The target, the ribonuclease P protein component of a Vulcanimicrobiota bacterium: MRRFAALSRQADFARLRRHGRRSSTKHLVIYRSDSLPSDSRALVGITVSKSIGKAVTRNKLRRRLTAILDETLAHGIAMRLLVIARPDAALAAFGDLRAELTSALRAA

The starting design, an 82-residue minibinder: NELIEEYKRLFFEAVKNGDKAAMKKYAEAYFDALEEFMEEGGEEDKDDFSERLLIYELAFDLLSEEDFKEIERRFARYMRAQ

This is the structural model for those sequences.
Amino acid sequence: MRRFAALSRQADFARLRRHGRRSSTKHLVIYRSDSLPSDSRALVGITVSKSIGKAVTRNKLRRRLTAILDETLAHGIAMRLLVIARPDAALAAFGDLRAELTSALRAA
Amino acid sequence: NELIEEYKRLFFEAVKNGDKAAMKKYAEAYFDALEEFMEEGGEEDKDDFSERLLIYELAFDLLSEEDFKEIERRFARYMRAQ
């Protein structure tokens, strides 16, 4: 069972960008805020622009970020999260992406 | 929309070249064209929005606070035009 549900509405993205805590890493931009009372799980949005590459490349990156977040959020962390891939993210080593996400989530 | 695609291409080229004046110019033009497109009943999908968001975030990181405020206003207008 995945540790988070999808954050998919544009209004939720807008709220995160306006009120959330922003972290910028070498390969990612990460917005984080507390969950709302109605949330039953962490909500996570992962955005990968068409400018990053072909569909196969984008889907691979999305899967890697999803896997990292699924393992990192294992203990019921109550938050909303938006992860935005920077242009070079598809070239990043998996370990680099994991370190960046883990550090950003721990620093909050 | 050919203008939206052209301004997008020019913006990413400016990012590769480190040309902040061009980044500002083309991000502004990009979101202005987007606002008009949406006001005319244009449609966009999730992949389109992901790209607008990336451009917005790159502008946030790379432009001065003053220049980014102009991008932020344009993004807000685009969002309301939906």

The site combined a hydrophobic patch, including the target's Val29, Tyr31 and Ile84, with positively charged Arg17, Arg22, Lys50 and Arg86. The binder met it mainly through its third helix. The structures and binding outcomes here were all computed, not measured. Each variant was built on and compared with the incumbent, the best design so far.

## Variant 1: D47E, S50M, L53Y

The binder's Asp47, Ser50 and Leu53 had rested against the target's Lys50, Thr47 and Ile84, respectively. With all three mutated, the modelled interaction got much weaker. No reliable pose emerged. The larger side chains may have crowded the interface, but none could be blamed individually.

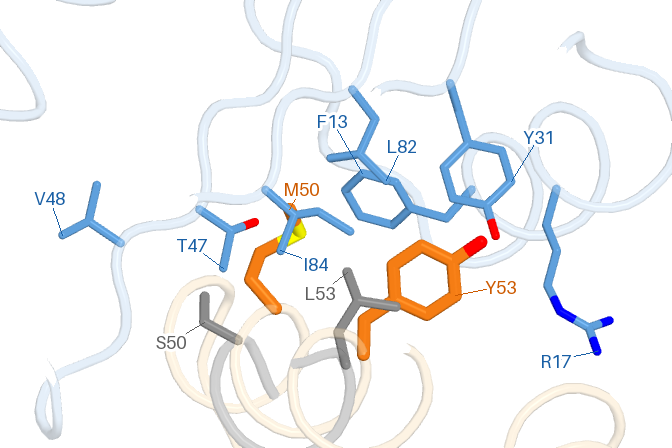
L53Y and S50M near the target's Thr47 and Ile84, with old side chains gray, new ones orange and target residues blue. Here and below, any dashes link polar atoms that lie close in one sampled model; the description keeps to bonds found in a majority of the models.

## Variant 2: F49M

The binder's Phe49 had packed against the target's Gln10. Methionine was predicted to bind worse, and the pose became uncertain. A flexible chain may be a poor substitute for a broad, flat ring.

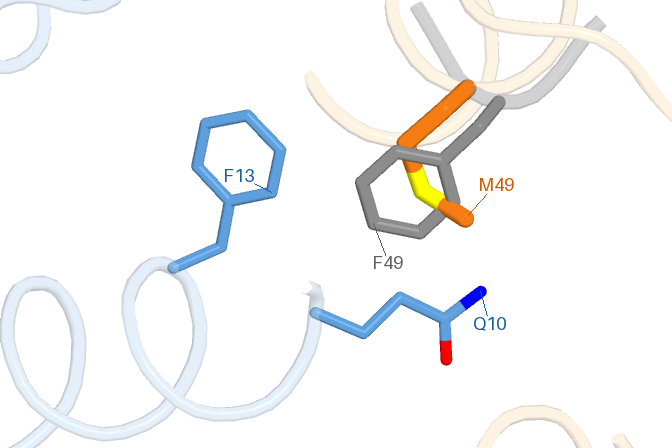
F49M with the target's Gln10 and Phe13.

## Variant 3: E51L

Glu51 of the binder had hydrogen-bonded to the target's Ser49 and the backbone of its Ser51. Leucine was predicted to be severely damaging. It left no trustworthy pose, plausibly because its side chain cannot form hydrogen bonds.

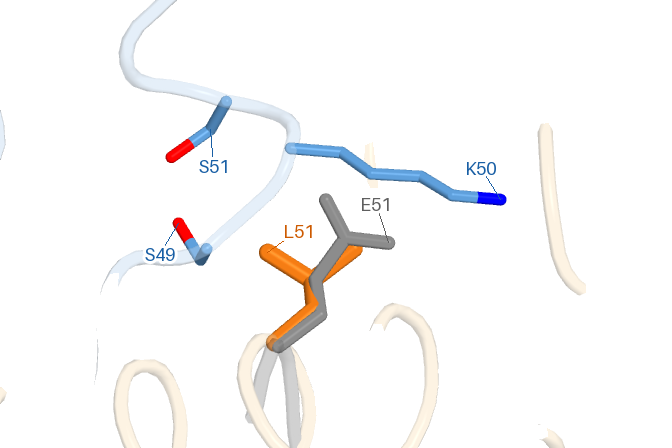
E51L beside the target's Ser49, Lys50 and Ser51.

## Variant 4: D61L

The binder's Asp61 had formed salt bridges with the target's Arg22 and Arg86 and a hydrogen bond with Ser24. The mutation sharply diminished predicted binding. The complex could not be modelled confidently, probably because leucine offered this polar cluster nothing.

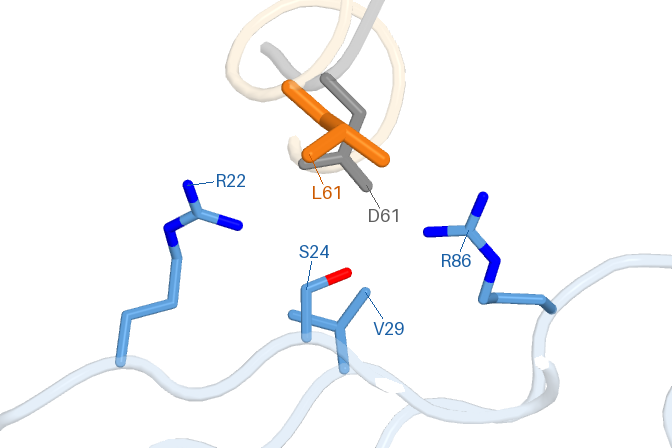
D61L among the target's Arg22, Ser24 and Arg86.

## Variant 5: E51A, E57M, M79G

Glu51 had bonded to the target's serines, and Met79 had touched its Gln10. The binder's Glu57 had paired with the target's Arg22, hydrogen-bonded to Tyr31, and packed against that ring, Val29 and Ile84. This variant underperformed badly in silico, with no dependable pose. Losing both acids was a plausible cause, though glycine could also have loosened the fourth helix.

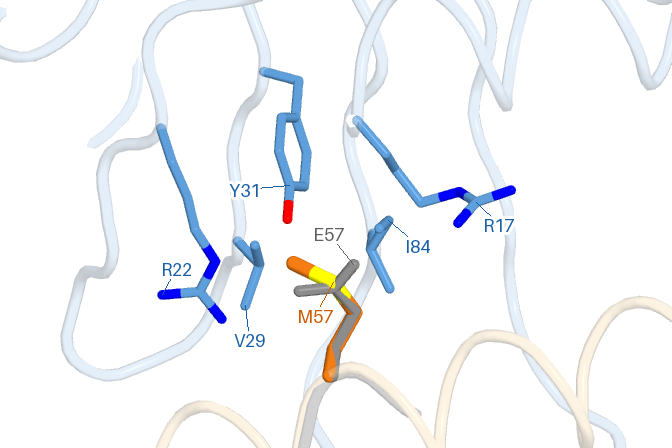
E57M overlaid on the earlier design's pose, near the target's Arg22, Tyr31 and Ile84.

## Variant 6: F49T, E51N, E57D

These mutations shortened the binder residues facing the target's Gln10, Ser49 and Arg22. Predicted binding fell steeply, and the placement was unresolved. Aspartate keeps glutamate's charge without its reach, but the other two mutations could equally have been responsible.

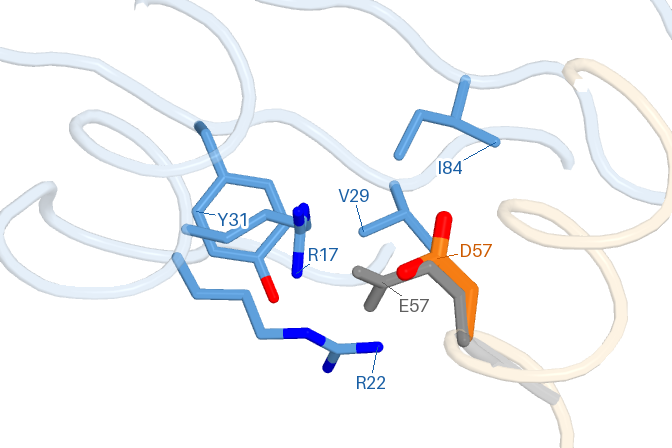
E57D superimposed on the earlier design's pose, with the target's Arg22, Val29 and Tyr31.

## Variant 7: E44D, L54I, F75L

In the binder, Glu44 had grazed the target's Gln10, Leu54 had lain against its Ser49 and Pro87, and Phe75 had no lasting target contact. The combination was predicted to bind far worse and gave no convincing pose. Isoleucine's branching or a disturbed binder core might explain this, but neither was tested alone.

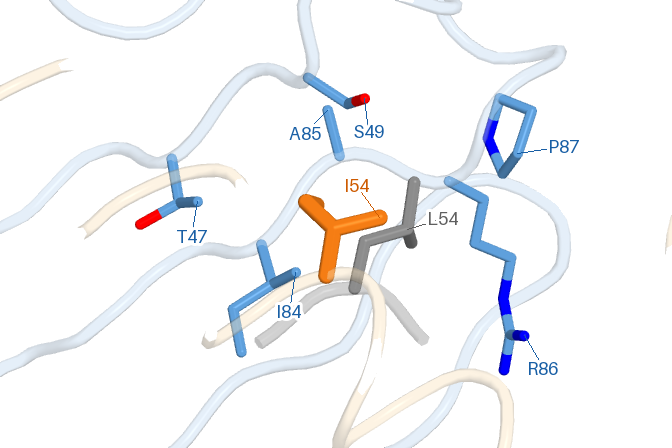
L54I near the target's Ser49, Ile84 and Pro87.

## Variant 8: F60E

The binder's Phe60 had lain against the target's Arg22. Glutamate made the modelled interaction much weaker, leaving the pose in doubt. Although an acid beside arginine looks attractive, it may have lost useful packing while crowding the binder's acidic Glu57 and Asp61.

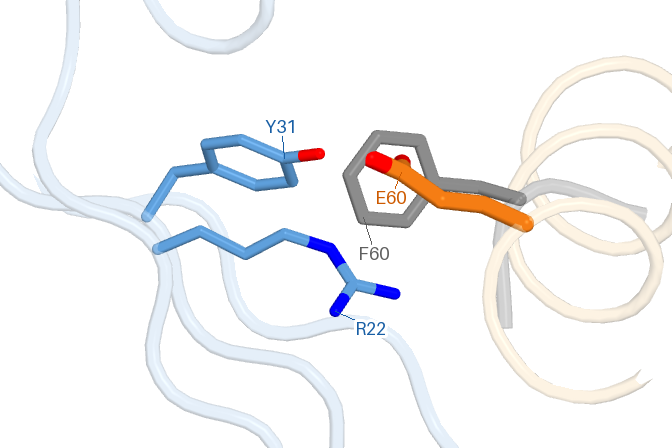
F60E with the target's Arg22 and Tyr31.

## Variant 9: L58T

Leu58 of the binder had touched the target's Pro87. Threonine was predicted to be tolerated, with about the same result, and the incumbent stayed. Thr58 made no consistent target contact, and the binder's Gln82 lost its hydrogen bond to the target's Gln10. Neither interaction appeared essential.

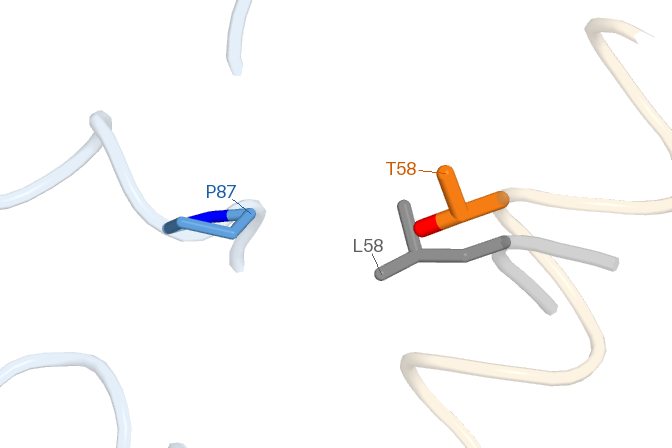
L58T beside the target's Pro87.

## Variant 10: E51Q

This mutation replaced the binder's serine-bonding Glu51 with its neutral amide counterpart. Glutamine was predicted to diminish binding, and no clear pose was found. Its loss was smaller than leucine's, suggesting that polarity helped while the negative charge also mattered.

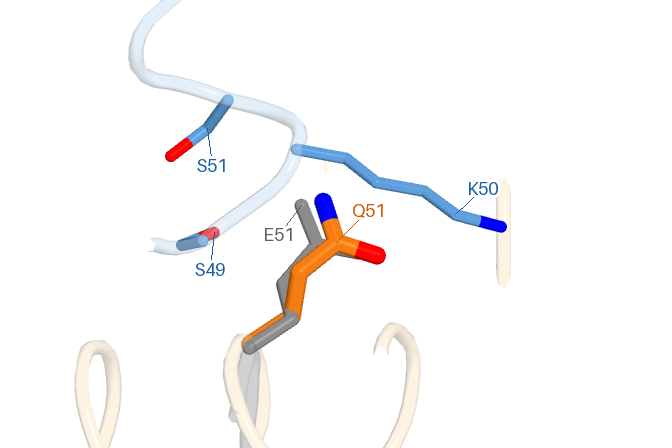
E51Q near the target's Ser49, Lys50 and Ser51.

## Variant 11: M79L

Met79, in the binder's fourth helix, had packed on the target's Gln10. Leucine outperformed it in silico, and this variant became the incumbent.

Leu79 only brushed the target's Ala14 and Arg17. The binder's Glu57 gained a backbone hydrogen bond to the target's Arg22, Gln82 traded its bond to Gln10 for packing, and Glu51 lost its bond to the Ser51 backbone. These mixed shifts did not clearly explain the gain.

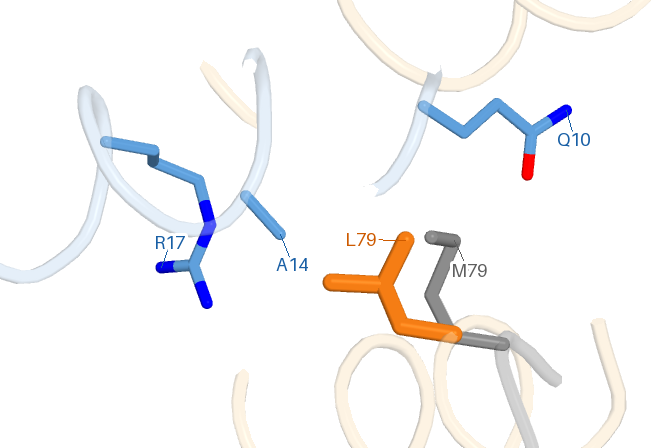
M79L with the target's Gln10, Ala14 and Arg17.

## Variant 12: S50D

In the incumbent, the binder's Ser50 had only skimmed the target's Thr47, Val48 and Ser49. Aspartate was predicted to boost binding greatly and was carried forward.

Asp50 packed against Thr47. The binder's Leu53 and Phe75 gained contact with the target's Phe13, and its Glu72 paired with Arg17, although Glu57 lost its backbone bond. An added acid probably suited this basic surface and may have helped seat both helices.

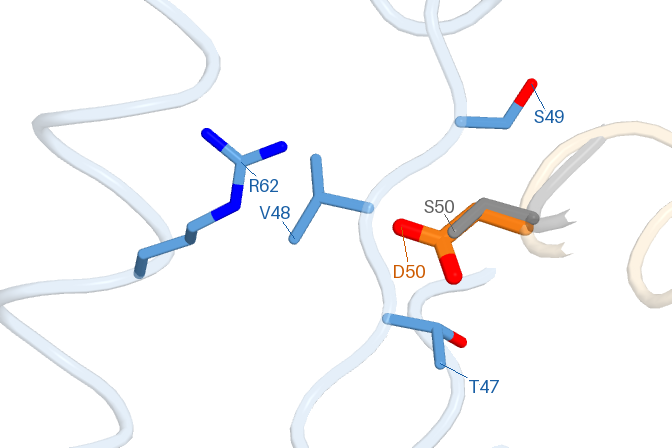
S50D near the target's Thr47, Val48, Ser49 and Arg62.

## Variant 13: L34A

Leu34, in the binder's second helix, had made no sustained contact with the target. Alanine was predicted to be highly damaging. It made no such contact either, but the binder's Leu53 left the target's Ile84 and Leu79 left Phe13, while Gln82 regained its bond to Gln10. Leu34 may have braced the binding helices from behind.

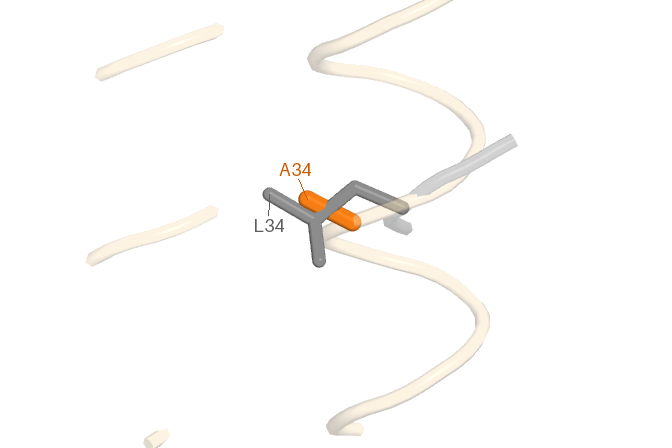
L34A, with no target residue near enough to draw.

## Variant 14: F12L, E44K, L54Q

The binder's Phe12 had packed on the target's Ser51, Glu44 had lightly touched Gln10, and Leu54 had covered Ser49 and Pro87. Together the mutations were predicted to bind much worse, with no credible pose. Lost packing and added positive charge were both possible causes.

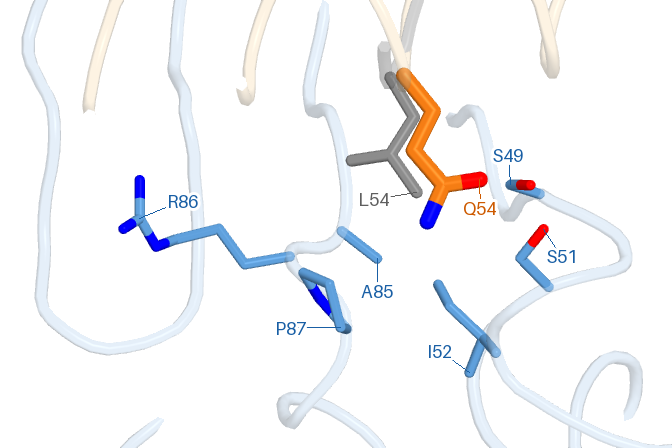
L54Q placed on the earlier design's pose, near the target's Ser49 and Pro87.

## Variant 15: D50E

The binder's Asp50 had sat against the target's Thr47. Glutamate left predicted binding essentially unchanged, so aspartate was retained.

Glu50 kept that contact, hydrogen-bonded to the target's Val48 backbone and formed a salt bridge with Arg62. However, the binder's Leu53 and Phe75 left Phe13, and Glu72 lost its pairing with Arg17. The gains and losses apparently cancelled.

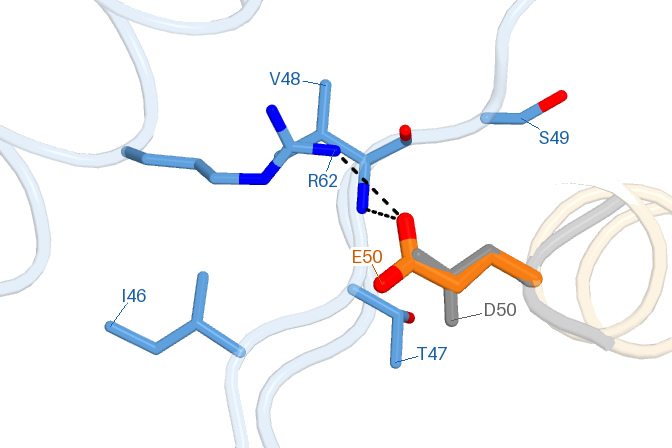
D50E with the target's Thr47, Val48 and Arg62.

## Variant 16: L53I, L54F, L79Y

These binder leucines had packed on the target: Leu53 on Phe13 and Ile84, Leu54 on Ser49 and Pro87, and Leu79 on Phe13. Replacing them made the modelled interaction far weaker.

Ile53 additionally reached the target's Thr47, Phe54 reached Ser51, and Tyr79 shifted to Gln10 and Ala14. Despite further new contacts, the binder's Phe49 lost Phe13, Glu57 lost Val29, and Asp61 lost its bond to Ser24. The added bulk may have displaced better interactions.

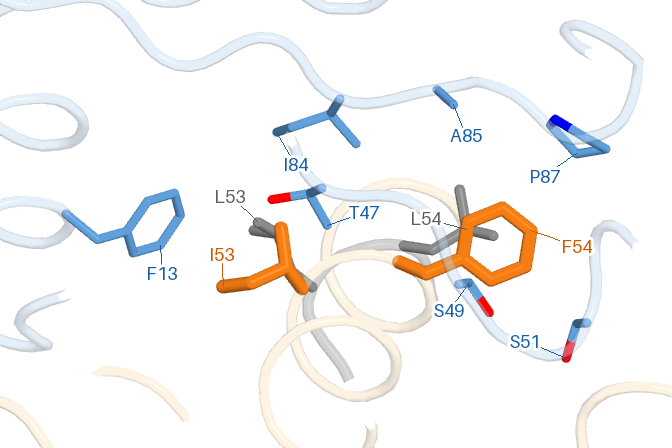
L54F and L53I near the target's Phe13, Thr47, Ser51, Ile84 and Pro87.

## Variant 17: F49L

In the incumbent, Phe49 had touched the target's Gln10 and Phe13. Leucine underperformed heavily in silico. It kept only Phe13, which the binder's Phe75 and Leu79 both left, while the target's Arg17 switched partners from Glu72 to Glu57. As with methionine, losing the aromatic ring seemed to be the problem.

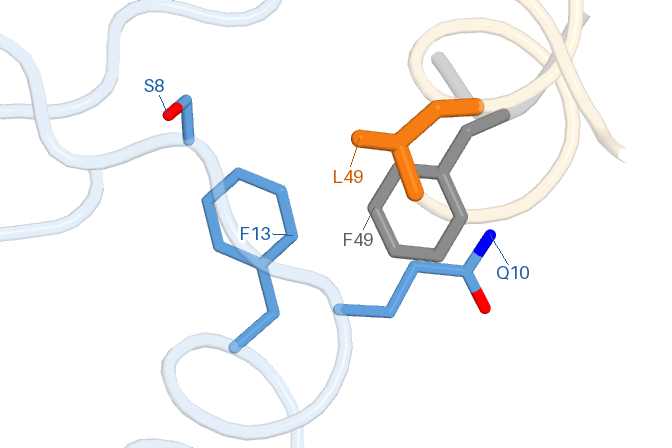
F49L with the target's Ser8, Gln10 and Phe13.

## Variant 18: E44D, F60R, E72D

The binder's Glu44 had brushed the target's Gln10, Phe60 had packed on Arg22, and Glu72 had paired with Arg17. The set was predicted to be strongly advantageous and became the incumbent.

Asp44 had no stable target contact, and Asp72 kept the salt bridge. Arg60 packed against the target's Arg22 despite their like charges and hydrogen-bonded to Tyr31. The binder's Phe49 and Asp50 also engaged the target's Arg9, and Gln82 bonded to Gln10. Arginine's flat end group may have stood in for the ring, but no single mutation could be credited.

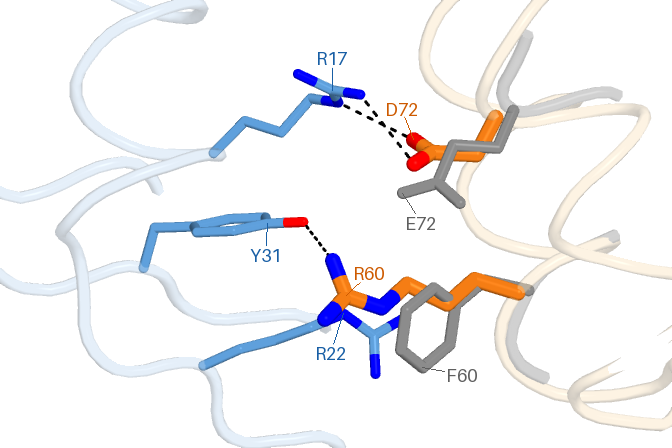
F60R and E72D with the target's Arg17, Arg22 and Tyr31.

## What the predictions favored

The best design overall: NELIEEYKRLFFEAVKNGDKAAMKKYAEAYFDALEEFMEEGGEDDKDDFDERLLIYELARDLLSEEDFKEIDRRFARYLRAQ

It carried M79L, S50D, E44D, F60R and E72D, had a confidently modelled interface, and was predicted to bind far better than the starting design.

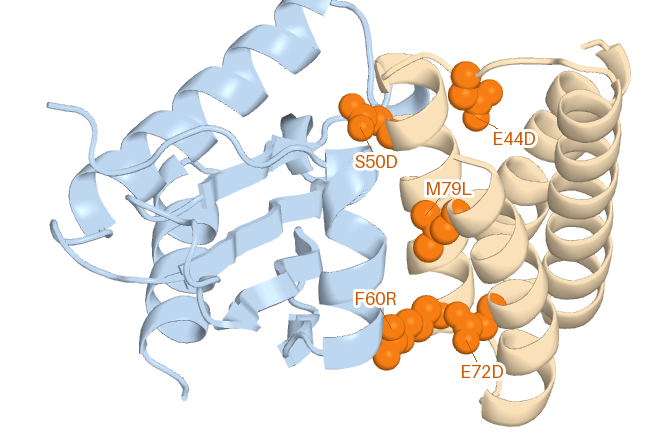
The final complex, with the target pale blue, the binder pale orange and side chains differing from the start as orange spheres.

The predictions favored acids along the binder's third helix: aspartate or glutamate at 50 beside the target's Thr47, Glu51 by its serines, and Asp61 between Arg22 and Arg86. Glu57, never mutated alone, linked the target's Arg22 and Tyr31, while an acid at binder position 72 met Arg17.

For packing, the models preferred an aromatic Phe49 and, over methionine, Leu79. The best design also kept Leu53, Leu54 and Phe75 against the target's Phe13, Ile84 and Pro87, though these were only varied in combinations. Binder position 60 accommodated phenylalanine or arginine against the target's Arg22, and 58 tolerated threonine.

The computed results argued against neutralizing the binder's Glu51 or Asp61, placing glutamate at 60, reshaping several packing residues at once, or trimming Leu34, which appeared to support the interface from behind.